# Mutating a helical minibinder against a halobacterial nucleotidyltransferase domain

The binder covered a largely hydrophobic surface of the target, a nucleotidyltransferase domain-containing protein from Halobacteria. Strand and helix side chains formed this patch, and loops bordered it. The binder, 70 residues in three helices, met it with helices 1 and 3.

Target sequence: MAELVGVVLFGSVARGEADRASDIDLLVIVDDDKTTARRTVQSVVSDLEDQRFEGNRYTFQPLIELTDSANRIGNQLRPQFDAGITLVGSDQLSELRTEV

Starting binder: SRAEKKAFLMAIKIFYAFIGSNKKLRKKFKKILKKIIKKAKKADPKDFKRAFQEFVEEVRLEILLEEASQ

Here is the predicted structure of the unmutated complex.
């Protein structure tokens, strides 16, 4: 079973500073199997990037991280957590946000 | 914002992809997922966020119950 820990929107969109040329930056945190997770996310992204949404086409920039990596490199993820909008949550994500 | 709504739609589809290849489980939540997508297109992201998190919790619980019954 897929073990999705969370999805966090960050970057200019999360800060309310995006324009029509801006990328949609997503942090996807998974518990295990980063390679399969990246493949799964990229398939979803490819399907949506081929579609126009209300006359606009947005580019997605997914960043895939393991829970253990996020803990070890906490300072590198601090801007994503501090300014980010949680789109998919979990108890494990809540623990990461308080530690990072 | 339109970018925030599209980000939520992407996150919903990612979540659905991660609930696995179990056809019974995917079928069970497909109708609920369609309602969530329709609501996400209409609602302010702030108004939608709590309802979606509650739905995520419900799906995670059903996955655990399904695994326990195996």
């Amino acid at each position: 079973m897929a073990e999705l820990v969370g999805v966090v929107l960050f970057g200019s969109v999360a800060r309310g500073e995006a324009d029509r040329a801006s990328d949609i930056d997503l942090l996807v945190i998974v518990d295990d199997d980063k390679t399969t997770a990246r493949r799964t996310v990229q398939s979803v992204v490819s399907d949506l990037e081929d579609q126009r949404f209300e006359g606009n086409r947005y580019t997605f920039q997914p960043l895939i991280e393991l829970t253990d990596s996020a803990n070890r490199i906490g300072n590198q993820l601090r801007p994503q957590f501090d300014a980010g909008i949680t789109l998919v949550g979990s108890d494990q994500l809540s623990e990461l946000r308080t530690e990072v | 914002s339109r970018a925030e709504k599209k980000a939520f739609l992407m996150a919903i589809k990612i979540f659905y992809a991660f609930i696995g290849s179990n056809k019974k489980l995917r079928k069970k939540f497909k109708k609920i997922l369609k309602k969530i997508i329709k609501k996400a297109k209409k609602a302010d992201p702030k108004d939608f966020k709590r309802a979606f998190q509650e739905f995520v919790e419900e799906v995670r619980l059903e996955i655990l119950l399904e695994e326990a019954s195996q």

All structures and binding effects here came from computation, and none from measurement. Each step mutated the reference, meaning the best design so far, and only variants predicted to improve on it were carried forward. Mutations always refer to the binder.

## Step 1: Leu25Ile

Leu25, in helix 2, had no steady target contact. Leu25Ile was evaluated, and the resulting binder was predicted to be far looser than the reference. It had no reliable pose. The contacts did not explain this, though isoleucine's β-branched side chain may have disturbed the binder's fold.

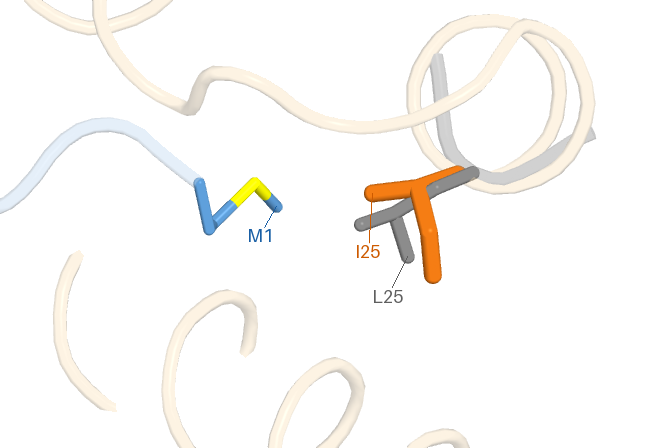
Leu25Ile, overlaid on the reference pose near target Met1, with the old side chain gray, the new one orange and target residues blue. Each close-up shows one of several predicted models, with close polar atoms joined by dashes; some don't hold up in repeat predictions, and the text doesn't count them.

## Step 2: Arg2Glu + Phe15His + Gln53Asp

Arg2 hydrogen-bonded to the backbone of target Glu54, and Gln53 to that of target Leu87 and Gly89. Phe15 lay against target Leu4 and Val88. Modelled with the target, the variant seemed a much weaker binder. Its placement was uncertain. Possible causes were the removal of two hydrogen-bond donors and a more polar ring facing hydrophobic residues.

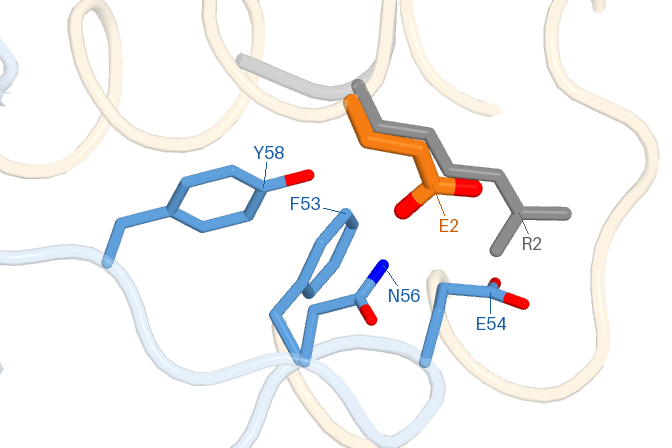
Arg2Glu with target Phe53, Glu54, Asn56 and Tyr58.

## Step 3: Phe18Leu

Phe18, in helix 1, nestled among target Ala2, Leu4, Val30, Ala37, Thr40 and Val41. In the Phe18Leu variant, predicted binding was far weaker than in the reference. No dependable complex emerged. Leucine is hydrophobic too, so the site probably needed the ring's size and flat shape.

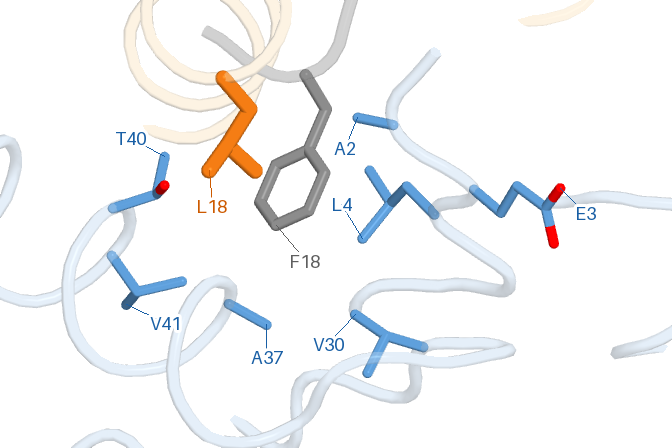
Phe18Leu, overlaid on the reference pose, among target Leu4, Val30, Ala37, Thr40 and Val41.

## Step 4: Arg2Leu + Ile36Leu + Ala51Leu

Arg2 donated its hydrogen bond to target Glu54, while Ile36 (helix 2) and Ala51 (helix 3) had no steady target contacts. Versus the reference, this variant was predicted to be the weaker binder. It could not be placed confidently, perhaps because of the missing bond or altered packing within the binder.

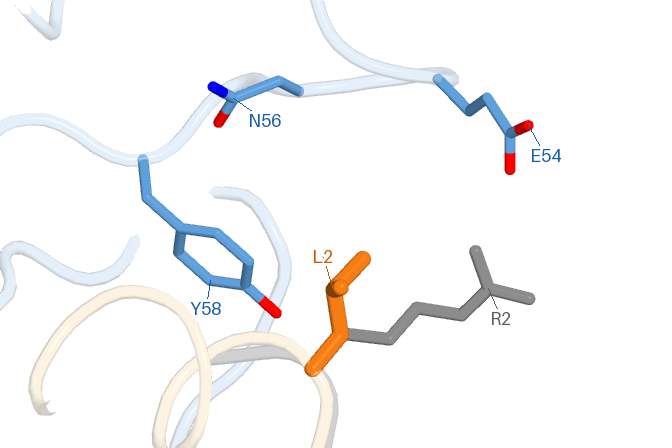
Arg2Leu beside target Glu54, Asn56 and Tyr58.

## Step 5: Ala3Val + Val56Ala + Glu57Pro

Ala3 touched target Val13 and Tyr58, Val56 touched target Val88, and Glu57 made no lasting contact. In the model, these mutations seemed to hurt binding badly. The pose was unresolved. Proline interrupts helical hydrogen bonding, making it a plausible but unproven cause within helix 3.

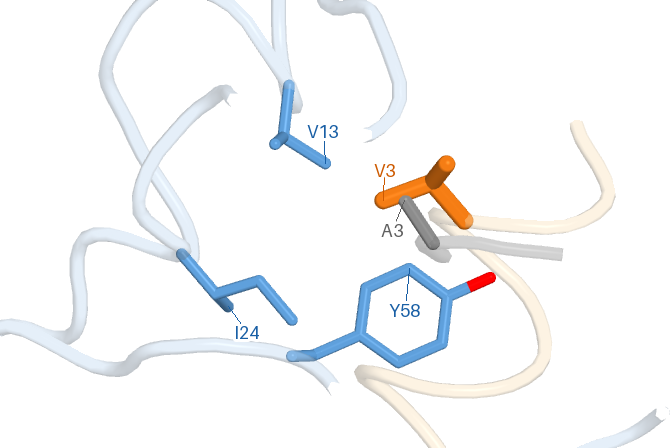
Ala3Val near target Val13, Ile24 and Tyr58.

## Step 6: Ala3Ile + Ile14Tyr + Ile63Phe

Ala3 met target Val13 and Tyr58, Ile14 rested on target Val41 and Val44, and Ile63 had no steady partner. This combination gave a binder predicted to be far looser than the reference. No trustworthy pose was found. Tyrosine may have been too bulky and polar for the valine-lined site.

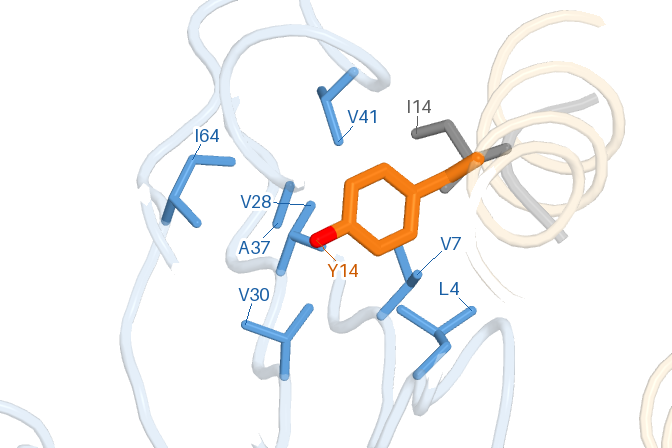
Ile14Tyr, overlaid on the reference pose, near target Leu4, Val7, Val28 and Val41.

## Step 7: Phe8His + Lys13Leu + Arg60Phe

Phe8 contacted target Leu87, and Lys13 target Leu48. Arg60 hydrogen-bonded to the backbone of target Leu4 and Gly89. The modelled variant appeared to bind much more weakly. Its position remained uncertain. Phenylalanine could not supply arginine's hydrogen bonds, though either accompanying mutation might also have mattered.

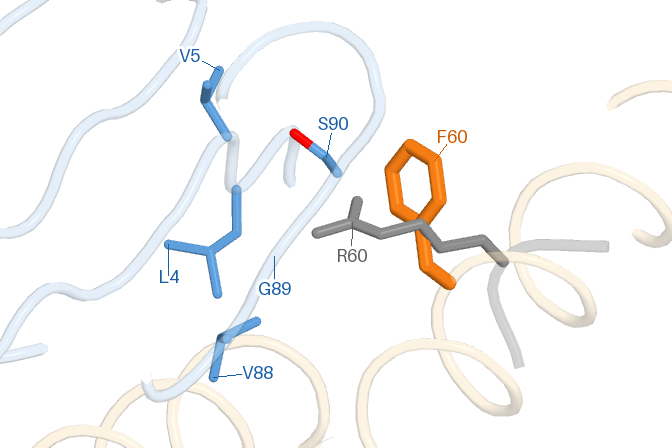
Arg60Phe, overlaid on the reference pose, beside target Leu4, Val88, Gly89 and Ser90.

## Step 8: Ala3Leu + Lys46Glu + Phe52Leu

Ala3 touched target Val13 and Tyr58, Phe52 leaned on target Val88, and Lys46 had no steady contact. Predicted binding in this variant was about as strong as in the reference, which stayed in place. Leu3 added target Ile24, but Leu52 only grazed target Leu87, and binder Gln53 lost its bond to target Gly89. Gains and losses may have cancelled.

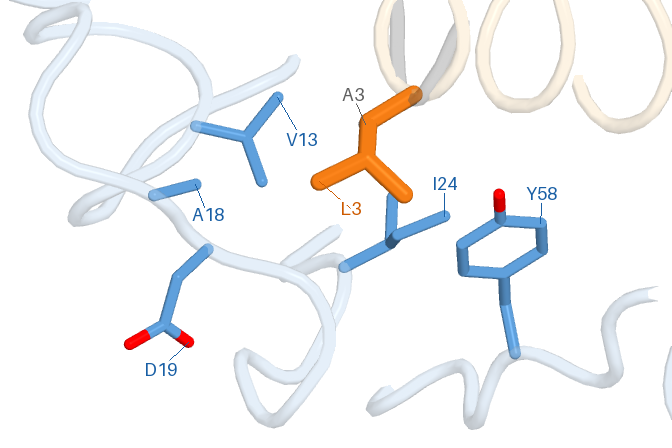
Ala3Leu with target Val13, Asp19, Ile24 and Tyr58.

## Step 9: Lys6Trp + Met10Trp + Gln53Ser

Lys6 lay on target Tyr58, and Met10 on target Leu26, Val44, Val45, Leu48 and Phe60. Gln53 bonded to the backbone of target Leu87 and Gly89. Against the reference, the variant was expected to be the weaker binder. Trp6 added target Ile24, Leu48, Phe53 and Phe60, Trp10 exchanged target Val44 for Val41, and Ser53 lost contact. The broader packing perhaps failed to offset crowding or the missing hydrogen bonds.

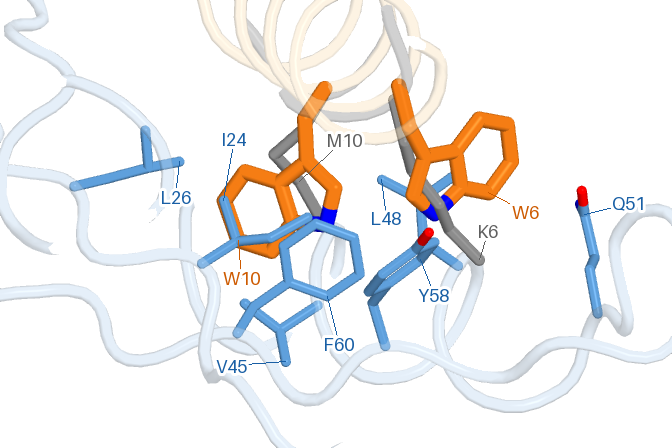
Lys6Trp and Met10Trp near target Ile24, Leu26, Leu48, Tyr58 and Phe60.

## Step 10: Lys6Ile

Lys6, in helix 1, touched only target Tyr58. Lys6Ile was computed to help binding, and it became the reference. Ile6 reached target Ile24, Phe53, Tyr58 and Phe60, although binder Ala3 lost target Tyr58. A compact hydrocarbon side chain probably suited this aromatic cluster better than a flexible, charged one.

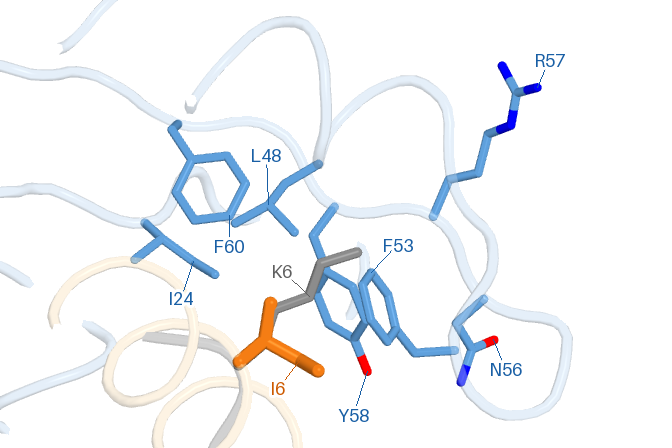
Lys6Ile among target Ile24, Phe53, Tyr58 and Phe60.

## Step 11: Glu4Tyr + Ile14Leu + Asn22Arg

Glu4 skimmed target Leu9, Val13 and Ile85, while Ile14 contacted target Leu4, Val41 and Val44. Asn22, in a loop, had no steady partner. The resulting binder was predicted to be tighter than the reference, and all three mutations were kept. Tyr4 covered target Leu9, Ile85 and Leu87, Leu14 traded target Leu4 for Val7, and Arg22 formed a salt bridge with target Glu3. Hydrophobic cover and charge pairing were both plausible contributors.

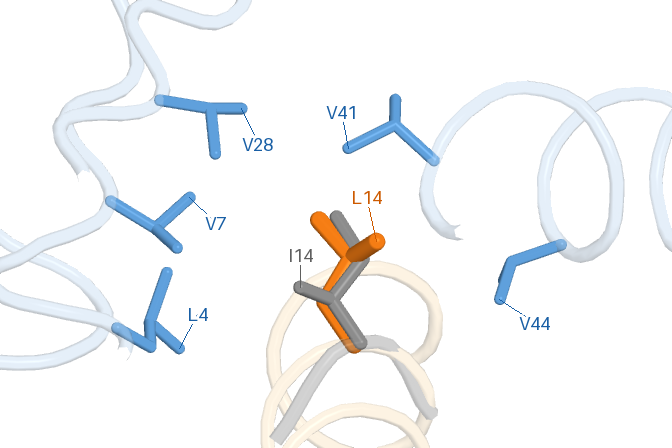
Ile14Leu with target Leu4, Val7, Val41 and Val44.

## Step 12: Phe52Leu

Phe52, in helix 3, rested against target Val88. Modelled in complex, the Phe52Leu variant seemed a weaker binder. Leu52 merely brushed target Leu87, and binder Gln53 lost its bond to target Gly89, as in step 8. The ring may have helped seat helix 3, with other mutations masking its loss in that earlier variant.

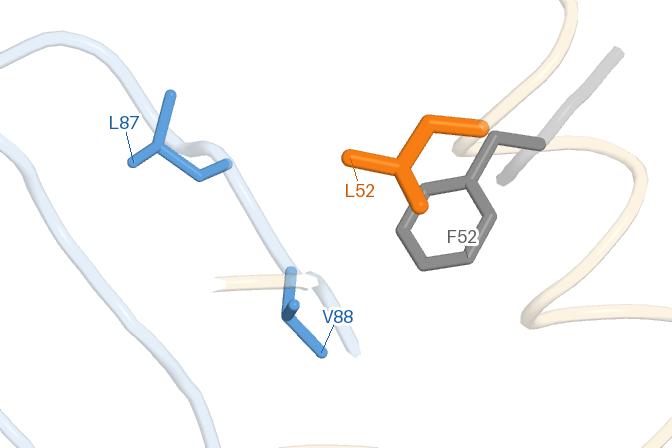
Phe52Leu beside target Leu87 and Val88.

## Step 13: Arg2Gln + Leu14Ile + Ser21Gly + Ala43Val

Arg2 now formed a salt bridge with target Glu54, and Leu14 touched target Val7, Val41 and Val44. In the binder's loops, Ser21 grazed target Met1 and Ala43 had no steady contact. Predicted binding was stronger in this variant, which became the reference. Gln2 lay on target Tyr58, Ile14 regained target Leu4, and binder Lys13 gained target Val44 and a salt bridge with target Asp47. Arg2's salt bridge appeared dispensable, but no single mutation could be credited.

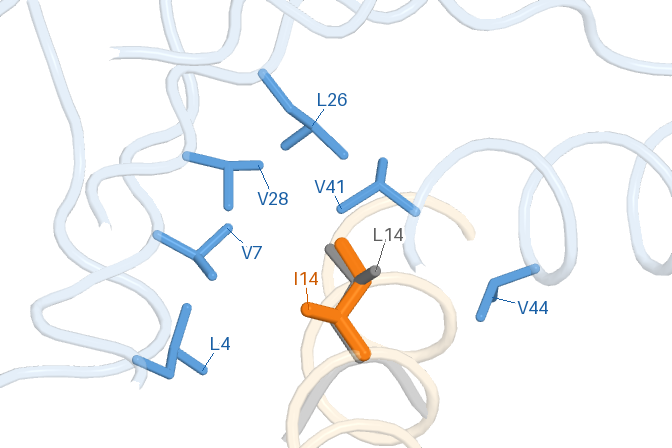
Leu14Ile with target Leu4, Val7, Val41 and Val44.

## Step 14: Gln2Met + Met10Ala + Arg22Lys

Gln2 touched target Tyr58, and Met10 spanned target Leu26, Val44, Val45, Leu48 and Phe60. Arg22 contacted target Met1 and paired with target Glu3. Versus the reference, the variant was predicted to bind less well. Met2 added target Phe53 and Glu54, Ala10 kept only target Phe60, and Lys22 disengaged. Binder Lys13 also lost its salt bridge. Any of these losses could have contributed.

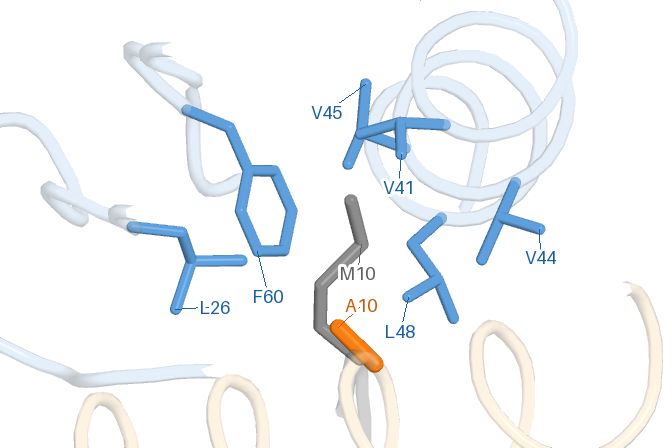
Met10Ala facing target Leu26, Val44, Val45, Leu48 and Phe60.

## Step 15: Gln2Met + Arg22Lys + Glu57Arg

Gln2 and Arg22 started from the same contacts, and Glu57 lightly touched target Gly89 and Ser90. These mutations seemed to hurt modelled binding. Met2 again spread onto target Phe53 and Glu54, Lys22 kept the salt bridge but lost target Met1, and Arg57 made no steady contact. Binder Val56 left target Val88. Sharing Gln2Met + Arg22Lys with step 14 cast suspicion on that pair without separating them.

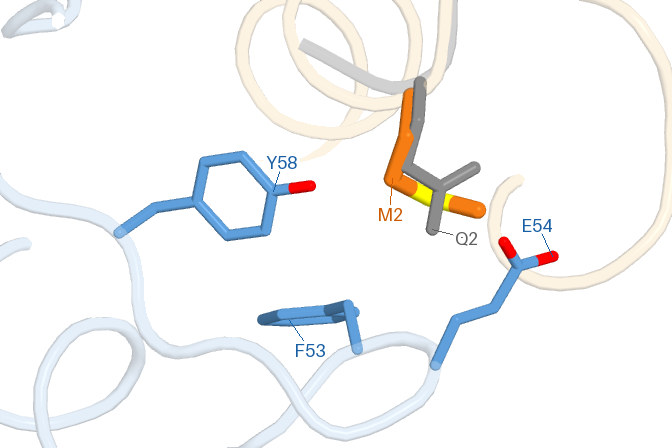
Gln2Met near target Phe53, Glu54 and Tyr58.

## Step 16: Ile6Val + Ala11Val + Phe18Asp + Gly21Met

Ile6 sat in the target's aromatic cluster, and Ala11 against target Val7 and Leu87. Phe18 contacted target Ala2, Leu4, Val30, Ala37 and Thr40, while Gly21 grazed target Met1. The resulting binder was predicted to be far looser. It had no credible pose. Given step 3, a small, charged aspartate at position 18 was the likeliest cause.

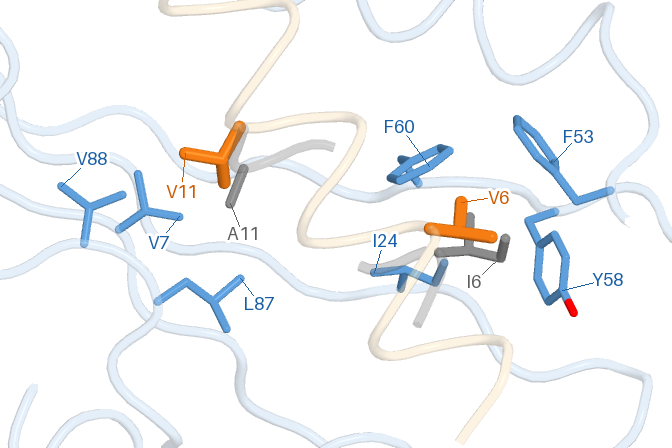
Ile6Val and Ala11Val with target Val7, Ile24, Phe53, Tyr58, Phe60 and Leu87.

## Step 17: Ala3Gln + Met10Ala + Gly20Lys

Ala3 touched only target Val13, Met10 held its broad patch around target Leu48 and Phe60, and Gly20 had no steady contact. Modelled with the target, this variant seemed a stronger binder, and it became the reference. Gln3 lay against target Val13, Ile24 and Tyr58 and hydrogen-bonded to the backbone of target Asp19. Ala10 retained just target Phe60. Lys20 had no steady partner but may have stabilized helix 1 relative to glycine. Methionine's many contacts were apparently expendable in this combination.

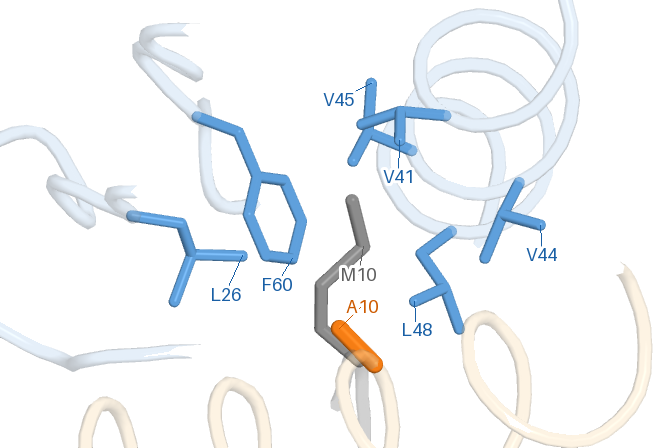
Met10Ala opposite target Leu26, Val44, Val45, Leu48 and Phe60.

## Step 18: Phe8Tyr + Ile14Leu + Phe52Leu

Phe8 grazed target Leu87, Phe52 grazed target Leu87 and Val88, and Ile14 contacted target Leu4, Val41 and Val44. Predicted binding in the variant was far weaker than in the reference. Tyr8 settled on target Leu87, Leu14 exchanged target Leu4 for Val7, and Leu52 lost target Val88. Binder Gln53 again released target Gly89, suggesting that Phe52Leu contributed, as in step 12.

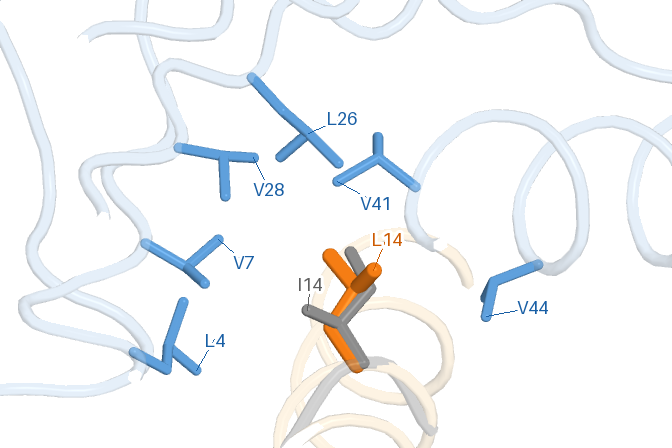
Ile14Leu among target Leu4, Val7, Val41 and Val44.

## Step 19: Ile14Leu + Ile36Leu + Arg60Asn

Ile14 had the same partners, and Ile36 had none. Arg60 bonded to the backbone of target Leu4 and Gly89 and touched target Ser90. Versus the reference, the variant was expected to be much the weaker binder. Leu14 again shifted to target Val7, Asn60 kept only the bond to target Gly89, and binder Gln53 lost that residue. Asparagine was probably too short to bridge both backbone sites. Ile14Leu had also accompanied a predicted gain in step 11, so its share was unclear.

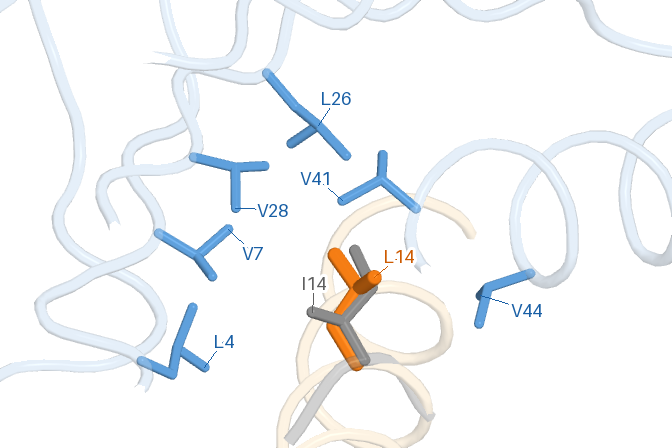
Ile14Leu near target Leu4, Val7, Val28, Val41 and Val44.

## The resulting design

The best design came from step 17, with a confidently modelled interface and far better predicted binding than the start. It carried Arg2Gln + Ala3Gln + Glu4Tyr + Lys6Ile + Met10Ala + Gly20Lys + Ser21Gly + Asn22Arg + Ala43Val.

Final binder: SQQYKIAFLAAIKIFYAFIKGRKKLRKKFKKILKKIIKKAKKVDPKDFKRAFQEFVEEVRLEILLEEASQ

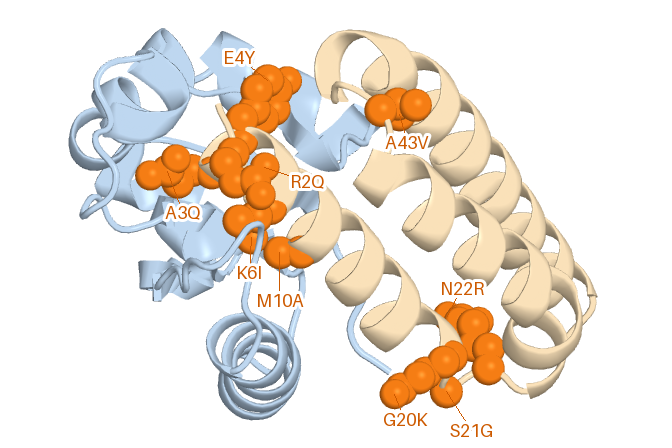
The final complex, with the target pale blue, the binder pale orange and side chains that differ from the start as orange spheres.

## What the predictions favored

The predictions favored a hydrophobic face on binder helix 1. Single mutations supported isoleucine at position 6, against target Ile24, Phe53, Tyr58 and Phe60, and phenylalanine at 18, against target Leu4, Val30, Ala37 and Thr40. Between them, binder Ala11, Ile14 and Phe15 covered the target's valines and leucines, and alanine sufficed at 10.

On helix 3, they favored Phe52 and long hydrogen-bond donors, Gln53 and Arg60, reaching the target backbone at Gly89 and, for Arg60, Leu4. At the edges, evidence from combined mutations pointed to binder Gln3 by target Asp19, Tyr4 over target Leu9 and Ile85, and Arg22 paired with target Glu3. Binder Glu67 remained near that same glutamate, a possible repulsion left untested.

The predictions argued against shrinking binder Phe18 or Phe52 and against Leu25Ile, despite its lack of target contacts. Less directly, they disfavored removing the donors at binder positions 53 and 60, tyrosine at 14, paired tryptophans at 6 and 10, and proline within helix 3.